Fitting a helical minibinder to a bacterial phosphatase

A patch of exposed hydrophobic side chains bordered by lysines poses a two-part chemical problem. A binder has to displace water from the greasy surface while leaving the nearby charges either solvated or paired. Here the patch is a helical surface on a low molecular weight phosphatase family protein from Saccharospirillum, and the binder has 66 residues in three helices. All structures and effects on binding below are a prediction model's presumably sensible guesses, and none has been measured.

Target sequence: MMTTAGSLPIQDNWINNRFGSKKGMLNYTLFETKRLIGQYSSLIVKPNLRPQRLVFVCVGNICRSPLAEAVATTLGYNAISYGLDTRGGDQADPRAISFGNSIYVDLVNHKTRKIDEYCAKDGDLLVCMEPKHLRILEKLGNRTPVTLLGLYGVKPCAYLHDPYNSRPSFFNHCESKVAAATKALIDHVT

Starting binder: SKKKKRIQKKVLRQIKPVAEVIIGASDNPKLVKKHRKAVKRFKKSGFTEEDLDDVFDVLFQLLEQQ

Predicted structure:
């Protein structure tokens, strides 16, 4: 057992509060610039596409994609999630479970799934958290339609931060963006 | 190369106003208007996605040296 919350103090400044870190700020700026110049416009799927299943993808399948899956399932949409780099069979992050409980979305029974186990079905839509996830899926030979979760909703964003190493307030901020974007995606495609 | 560095310097100058608005997260109408002009100018310049990636790779490296 390890105390990750107490390992290193994360400074309470506007960069850390808003972007999680200086690296997070640079990533956000890069990908928002690319979005604003149109790099991701073609990834926005047609309204009322009605995919048969939403397949959420992040790296660990413990914070972002399990929450998105659970939100979608709670809203009655067929959904599953995978991790690009996970060992499989682990529970969601306890902080993600706690956040889910606060919005009446249950993650307790989530078990992480390796992307290697993904079997494409007709009508799948892969939903990634960051542009880098799209590139990884491409390198793995993916032929399933893809989109970015953050493109949906009132404040579009190409980059939804990995909250794993975040202070509690930024963790919850990231999770709230994932939850809101998931609802917006479902509204868009329904 | 000297040509690559010249391109990176030009790209950085073009993207700086856009970055200021994004980082500032400002509702200031002057910053929003500056952002739209900067995006339009950047799109006209013909710089590639790789040019933008190259500039940010340098910025990430400078950050790691802190």
């Amino acid at each position: 057992m390890m105390t990750t919350a107490g390992s290193l103090p994360i400074q309470d400044n506007w960069i850390n509060n808003r972007f999680g870190s200086k690296k997070g700020m640079l990533n956000y700026t890069l990908f928002e610039t690319k979005r604003l110049i149109g790099q991701y416009s073609s990834l926005i799927v047609k309204p009322n596409l009605r995919p048969q299943r939403l397949v959420f993808v992040c790296v660990g399948n413990i914070c972002r994609s399990p929450l998105a899956e659970a939100v979608a399932t709670t809203l009655g949409y067929n959904a599953i999630s995978y991790g690009l780099d996970t060992r499989g069979g682990d529970q969601a992050d306890p902080r993600a479970i706690s956040f889910g409980n606060s919005i009446y979305v249950d993650l307790v029974n989530h078990k992480t799934r390796k992307i290697d186990e993904y079997c494409a079905k007709d009508g799948d839509l892969l939903v990634c958290m960051e542009p880098k996830h799209l590139r990884i899926l491409e390198k793995l030979g993916n032929r399933t339609p893809v989109t970015l979760l953050g493109l949906y909703g009132v404040k579009p964003c190409a980059y939804l931060h990995d909250p794993y190493n975040s202070r509690p307030s930024f963790f919850n901020h990231c999770e709230s963006k994932v939850a809101a974007a998931t609802k917006a995606l479902i509204d868009h495609v329904t | 190369s000297k040509k690559k560095k010249r391109i990176q310097k030009k790209v950085l100058r073009q993207i700086k106003p856009v970055a200021e608005v994004i980082i500032g997260a400002s509702d200031n109408p002057k910053l929003v208007k500056k952002h739209r002009k900067a995006v339009k100018r950047f799109k006209k310049s013909g710089f590639t996605e790789e040019d933008l990636d190259d500039v940010f790779d340098v910025l990430f490296q400078l950050l790691e040296q802190q």

At the start, binder helix 3 lays L52, F56, F60 and L63 along the target's L26, L30, T33 and neighboring lysines, while its E49 and D53 form salt bridges with target K34. Helix 2 covers target L36 and I37, and helix 1 reaches target M25, T29 and T33, among others. Each variant is made from and compared with the template, meaning the best design so far.

The mutation F60->T, in helix 3, is predicted to improve binding. The phenylalanine lies against target K23, L26 and N27, whereas the smaller threonine reaches only K23, and binder E64 gains a salt bridge to that lysine. In this setting, the new charge pair may make up for the lost packing. This variant becomes the template.

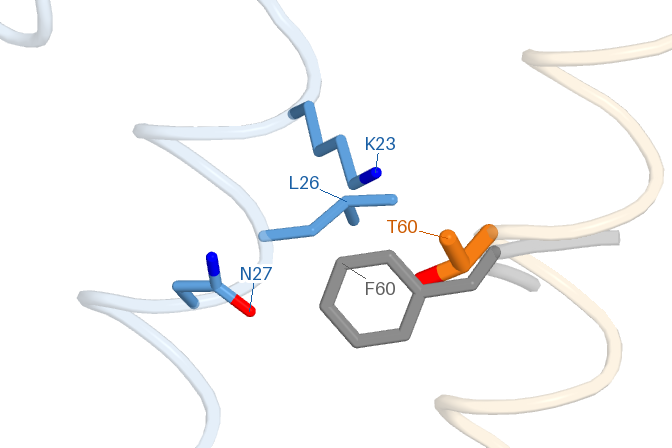
F60->T beside target K23, L26 and N27, with the old side chain in gray, the new one in orange and target residues in blue. The close-ups each come from a single predicted structure, whose polar contacts are dashed; a bond that most other predictions lack is treated as absent in the text.

V18->A, in helix 1, is expected to hurt binding badly. The valine only grazes target T33, yet with alanine the binder has no reliable placement on the target. So light a contact does not explain the loss, though the valine may support the packing that positions helix 1.

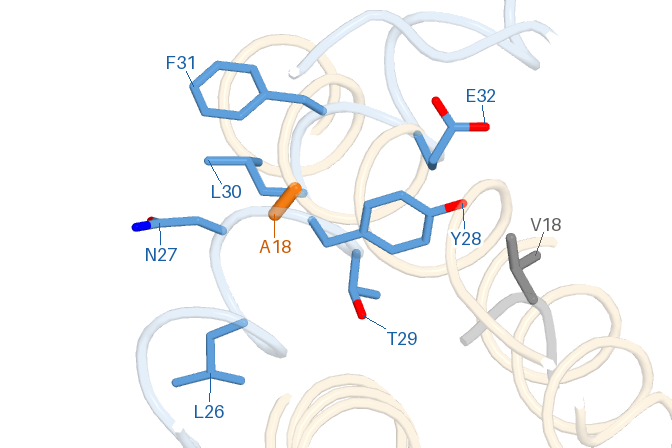
V18->A, with the variant laid onto the template's pose, near target residues L26 through E32.

Together, E49->Q and F56->E in helix 3 are predicted to impair binding. Position 49 gives up its salt bridge to target K34. At position 56, a ring covering target L26, T29 and L30 becomes a glutamate that keeps L30, hydrogen bonds to T33 and pairs with K34, and the binder sits differently. The new polar contacts apparently do not repay what is lost, but neither mutation can be blamed alone.

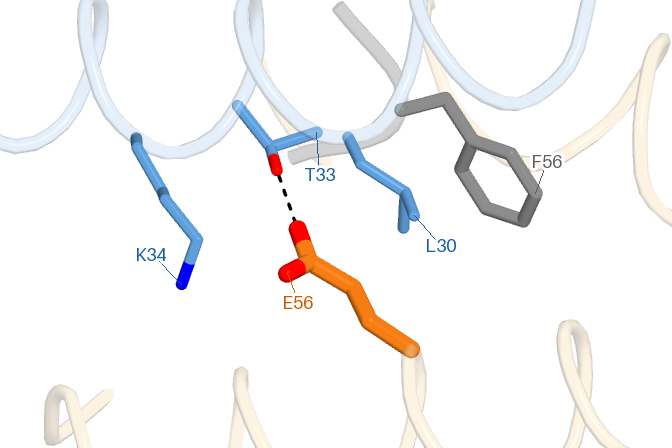
F56->E with target L30, T33 and K34, the old binder laid onto the new pose.

H35->A, in helix 2, is predicted to boost binding greatly. The histidine rests on target L36, while the alanine makes no lasting contact. The binder shifts: its V11 now meets target T33, and its V18 meets target M25 and T29. In exchange, binder I15 eases off target T33, and binder I22 leaves target Y28 and E32. Removing a bulky, polar side chain plausibly lets helix 1 settle its valines onto the patch, so a residue that touches the target can still be in the way. The template now carries H35->A and F60->T.

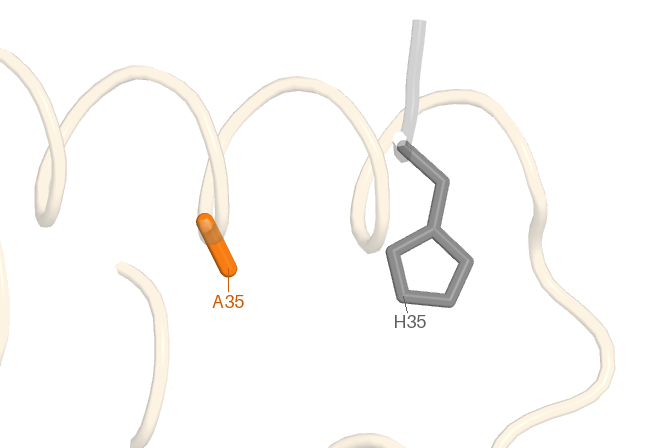
H35->A, the old binder laid onto the new pose, with no target residue near enough to draw.

Combining F47->E, in the loop before helix 3, with E49->N is expected to be very harmful to binding. Position 47 brushes target I37 either way. The shorter asparagine loses the hydrogen bond from E49 to target Q39, and binder I22 loses contact with target K22. Those losses may matter, as may putting a charge where a ring could have stabilized the binder's fold.

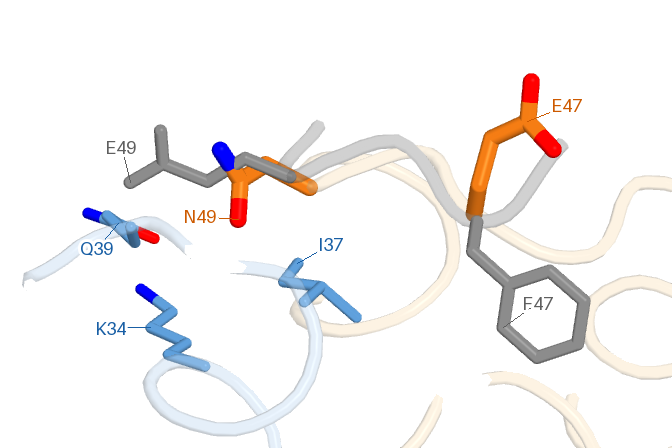
E49->N and F47->E near target K34, I37 and Q39.

A variant with A25->Y in helix 1 and F56->T in helix 3 is predicted to diminish binding sharply. The tyrosine reaches further than alanine, lying against target D12 and K22 and hydrogen bonding to D12. The threonine, however, keeps only target L30, letting go of L26 and T29, and helix 1 contacts rearrange. A likely reading is that a gain at the rim cannot offset a gap in the center, although the tyrosine could carry its own cost.

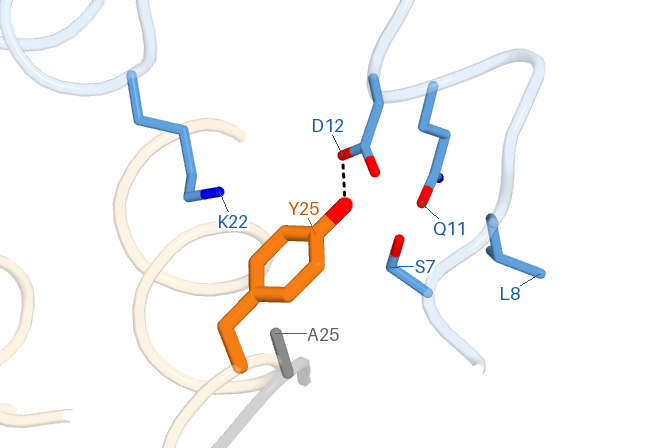
A25->Y with target S7, L8, Q11, D12 and K22.

On its own, F56->Y is expected to hurt binding. The ring still covers target L26 and L30 and gains a hydrogen bond to N27, but it leaves T29, while binder I22 moves from target K22 to L26. A hydroxyl must shed water to enter an interface, and its new bond may not cover that cost. Along with the glutamate and threonine variants, this suggests that position 56 suits a large, wholly nonpolar side chain.

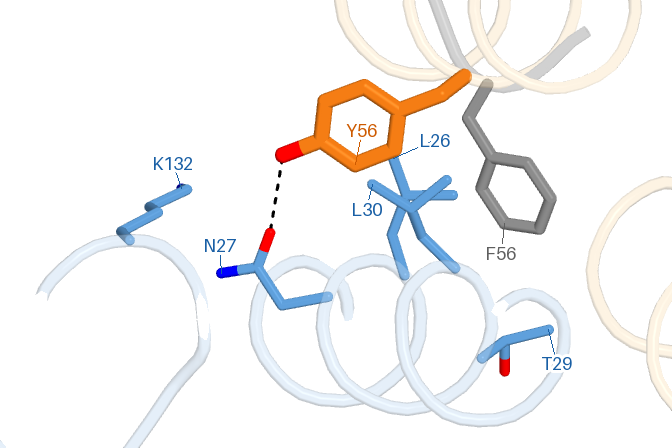
F56->Y among target L26, N27, T29, L30 and K132.

With L59->E in helix 3, binding is predicted to be severely impaired. The leucine sits against target L26, and the variant finds no dependable pose. A carboxylate is probably too costly to bury beside that leucine, and it may disturb the binder's own core as well.

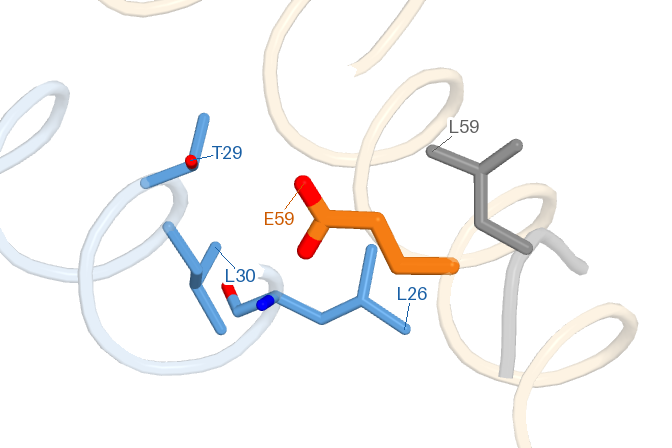
L59->E beside target L26, T29 and L30.

V11->Q, in helix 1, is predicted to be very harmful to binding. The valine fits against target T33 and L36, and with glutamine the binder can no longer be placed with confidence. A compact hydrocarbon seems to suit these methyl-bearing neighbors better than a long, polar amide.

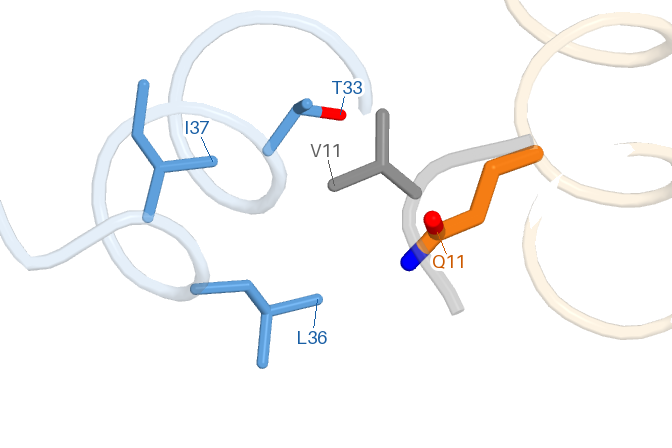
V11->Q near target T33, L36 and I37.

The loop mutation F47->Y is predicted to be harmless, leaving binding about the same. Either ring only skims target I37, so the added hydroxyl probably stays in water. The same chemical change thus fares differently here than at position 56, in the middle of the interface. With no clear gain, the template keeps F47.

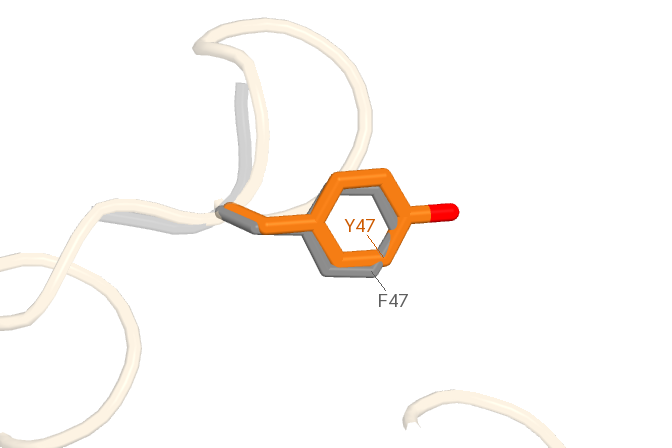
F47->Y, with no target residue close enough to be shown.

Pairing T60->P with L63->Y in helix 3 is expected to diminish binding greatly. In the template, T60 hardly reaches target L26, while L63 nestles among target K22, K23 and L26. The variant has no trustworthy pose. Proline lacks the backbone hydrogen that a helix needs, and tyrosine may be too large for the leucine's niche, so either could be responsible.

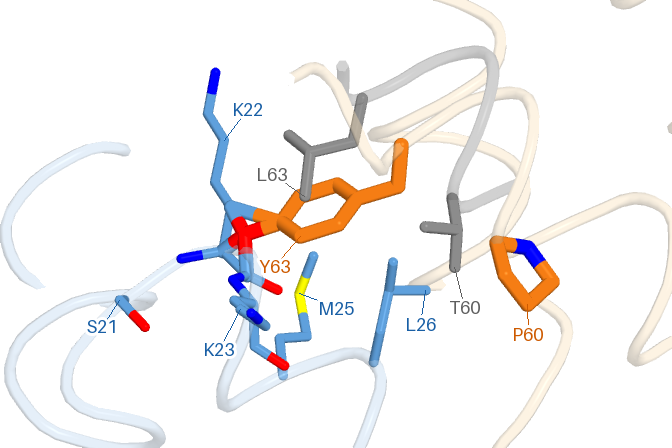
L63->Y and T60->P with target S21, K22, K23, M25 and L26.

V11->Q together with F56->V is predicted to impair binding heavily. The original residues cover target T33 and L36 from helix 1 and target L26, T29 and L30 from helix 3, and without them no clear binding mode emerges. Since V11->Q alone has a similar effect, this variant says little about valine at position 56.

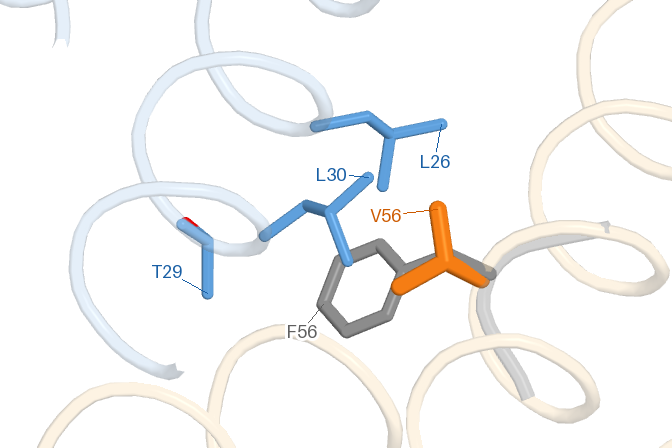
F56->V, with the variant laid onto the template's pose, beside target L26, T29 and L30.

K10->L, in helix 1, is expected to hurt binding. Lysine and leucine both lean on target L36, so the contacts do not explain the difference. Lysine may suit an edge position because its carbon chain can pack while its charged tip stays in water.

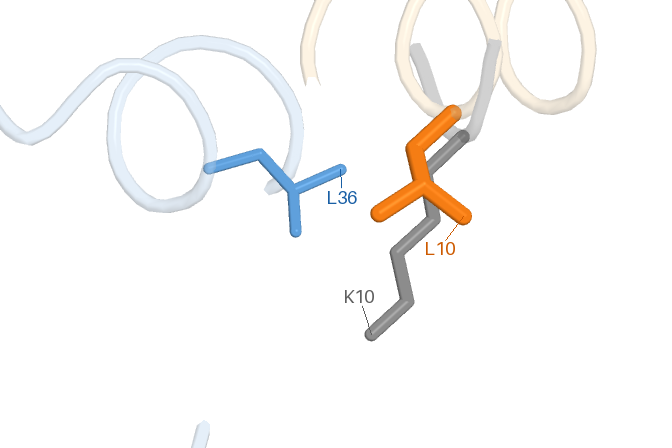
K10->L next to target L36.

Further along helix 1, I15->F is predicted to diminish binding. The isoleucine lightly touches target T29 and T33. The phenylalanine merely grazes T29, and binder I22 loses target K22. The extra bulk adds no packing and may nudge the helix out of place.

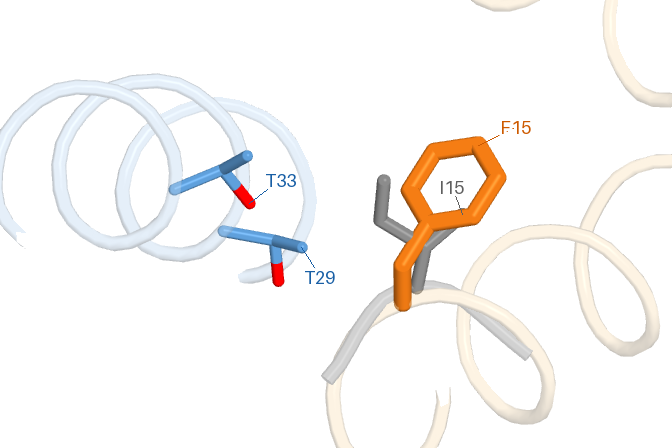
I15->F near target T29 and T33.

In helix 3, L52->Q combined with L59->P is expected to hurt binding severely. Binder L52 lies across target L30, T33 and K34, and binder L59 rests on target L26. With both replaced, no convincing complex is predicted. The glutamine brings an amide to a largely nonpolar contact and the proline probably distorts the helix, so either could account for the loss.

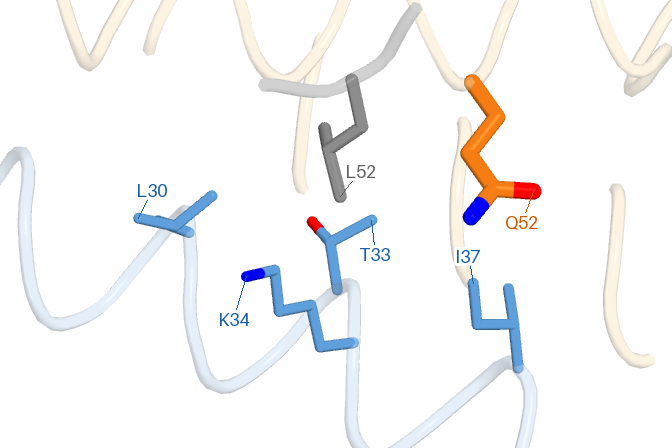
L52->Q beside target L30, T33, K34 and I37.

The helix 1 pair I15->T and V21->Q is predicted to be harmful to binding. The threonine sits more firmly on target T33, and the glutamine keeps the valine's contact with target M25 while adding target I15. Binder I22 again loses target K22. Both mutations make a hydrophobic side chain more polar, so the added contacts may be a poor chemical match, though the two effects cannot be separated.

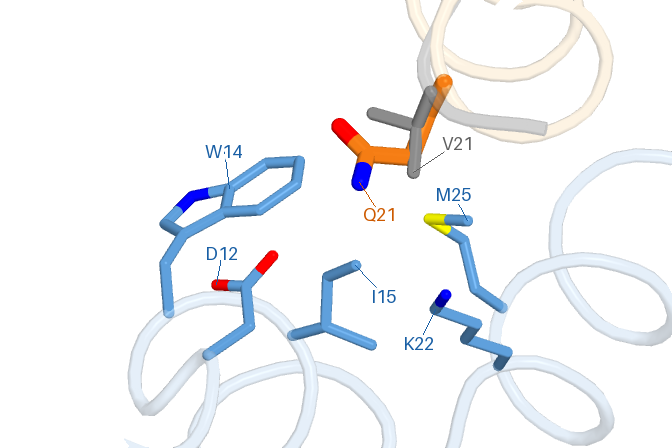
V21->Q with target D12, W14, I15, K22 and M25.

V58->L with T60->F, both in helix 3, is predicted to improve binding. Position 58 has no lasting contact with the target as either valine or leucine, so any effect there probably comes through the binder's own structure. At position 60, a threonine that only skims target L26 gives way to the original phenylalanine, which lies against target L26 and N27, and binder I22 also gains target L26. The earlier preference for threonine came before H35->A shifted the pose, so the better residue here may depend on how the binder sits. The leucine could equally supply the gain, since neither mutation is tried alone on this template. Both are kept.

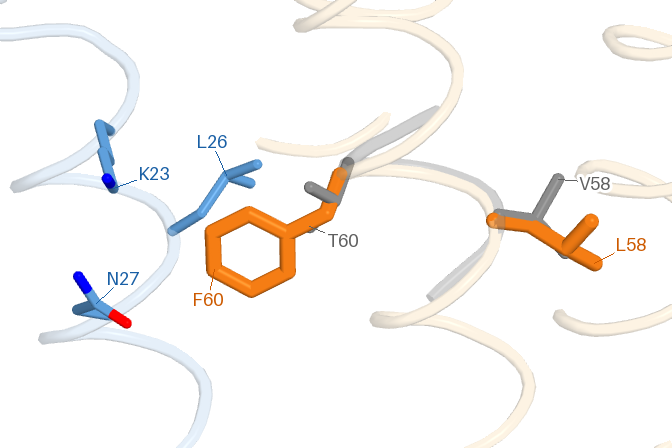
T60->F and V58->L with target K23, L26 and N27.

This last variant is the best design overall. It differs from the start only by H35->A and V58->L, yet it is predicted to bind far better, and its interface is modelled with confidence.

Final binder: SKKKKRIQKKVLRQIKPVAEVIIGASDNPKLVKKARKAVKRFKKSGFTEEDLDDVFDLLFQLLEQQ

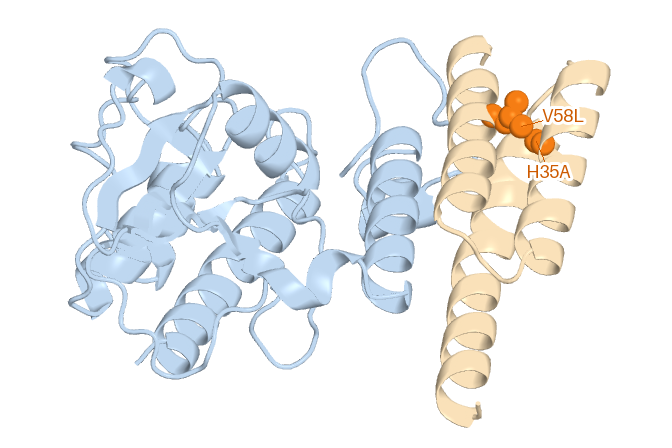
The whole final complex, with the target in pale blue, the binder in pale orange and the side chains from H35->A and V58->L as orange spheres.

The predictions favor a binder that covers the target's surface from M25 to L36 with nonpolar side chains from two helices. Binder helix 3 supplies L52, F56, L59, F60 and L63 around target L26 and L30. Position 56 does best with a plain phenylalanine ring among the residues tried, while position 60 can take phenylalanine or threonine depending on context. Helix 1 supplies compact, branched side chains, with V11 on target T33 and L36, and V18, V21 and I22 around target M25. On helix 2, a small alanine is preferred to histidine at position 35, probably because it lets helix 1 settle.

Polar residues are favored at the rim, where binder E49 and D53 pair with target K34, binder E49 and Q66 hydrogen bond to target Q39 and K22 respectively, and binder K10 leans on target L36. The predictions argue against charged or polar groups in the hydrophobic center, proline in helix 3, trimming binder V18 and enlarging binder I15. In these variants, a new hydrogen bond or salt bridge is not expected to repay the loss of central packing at position 56.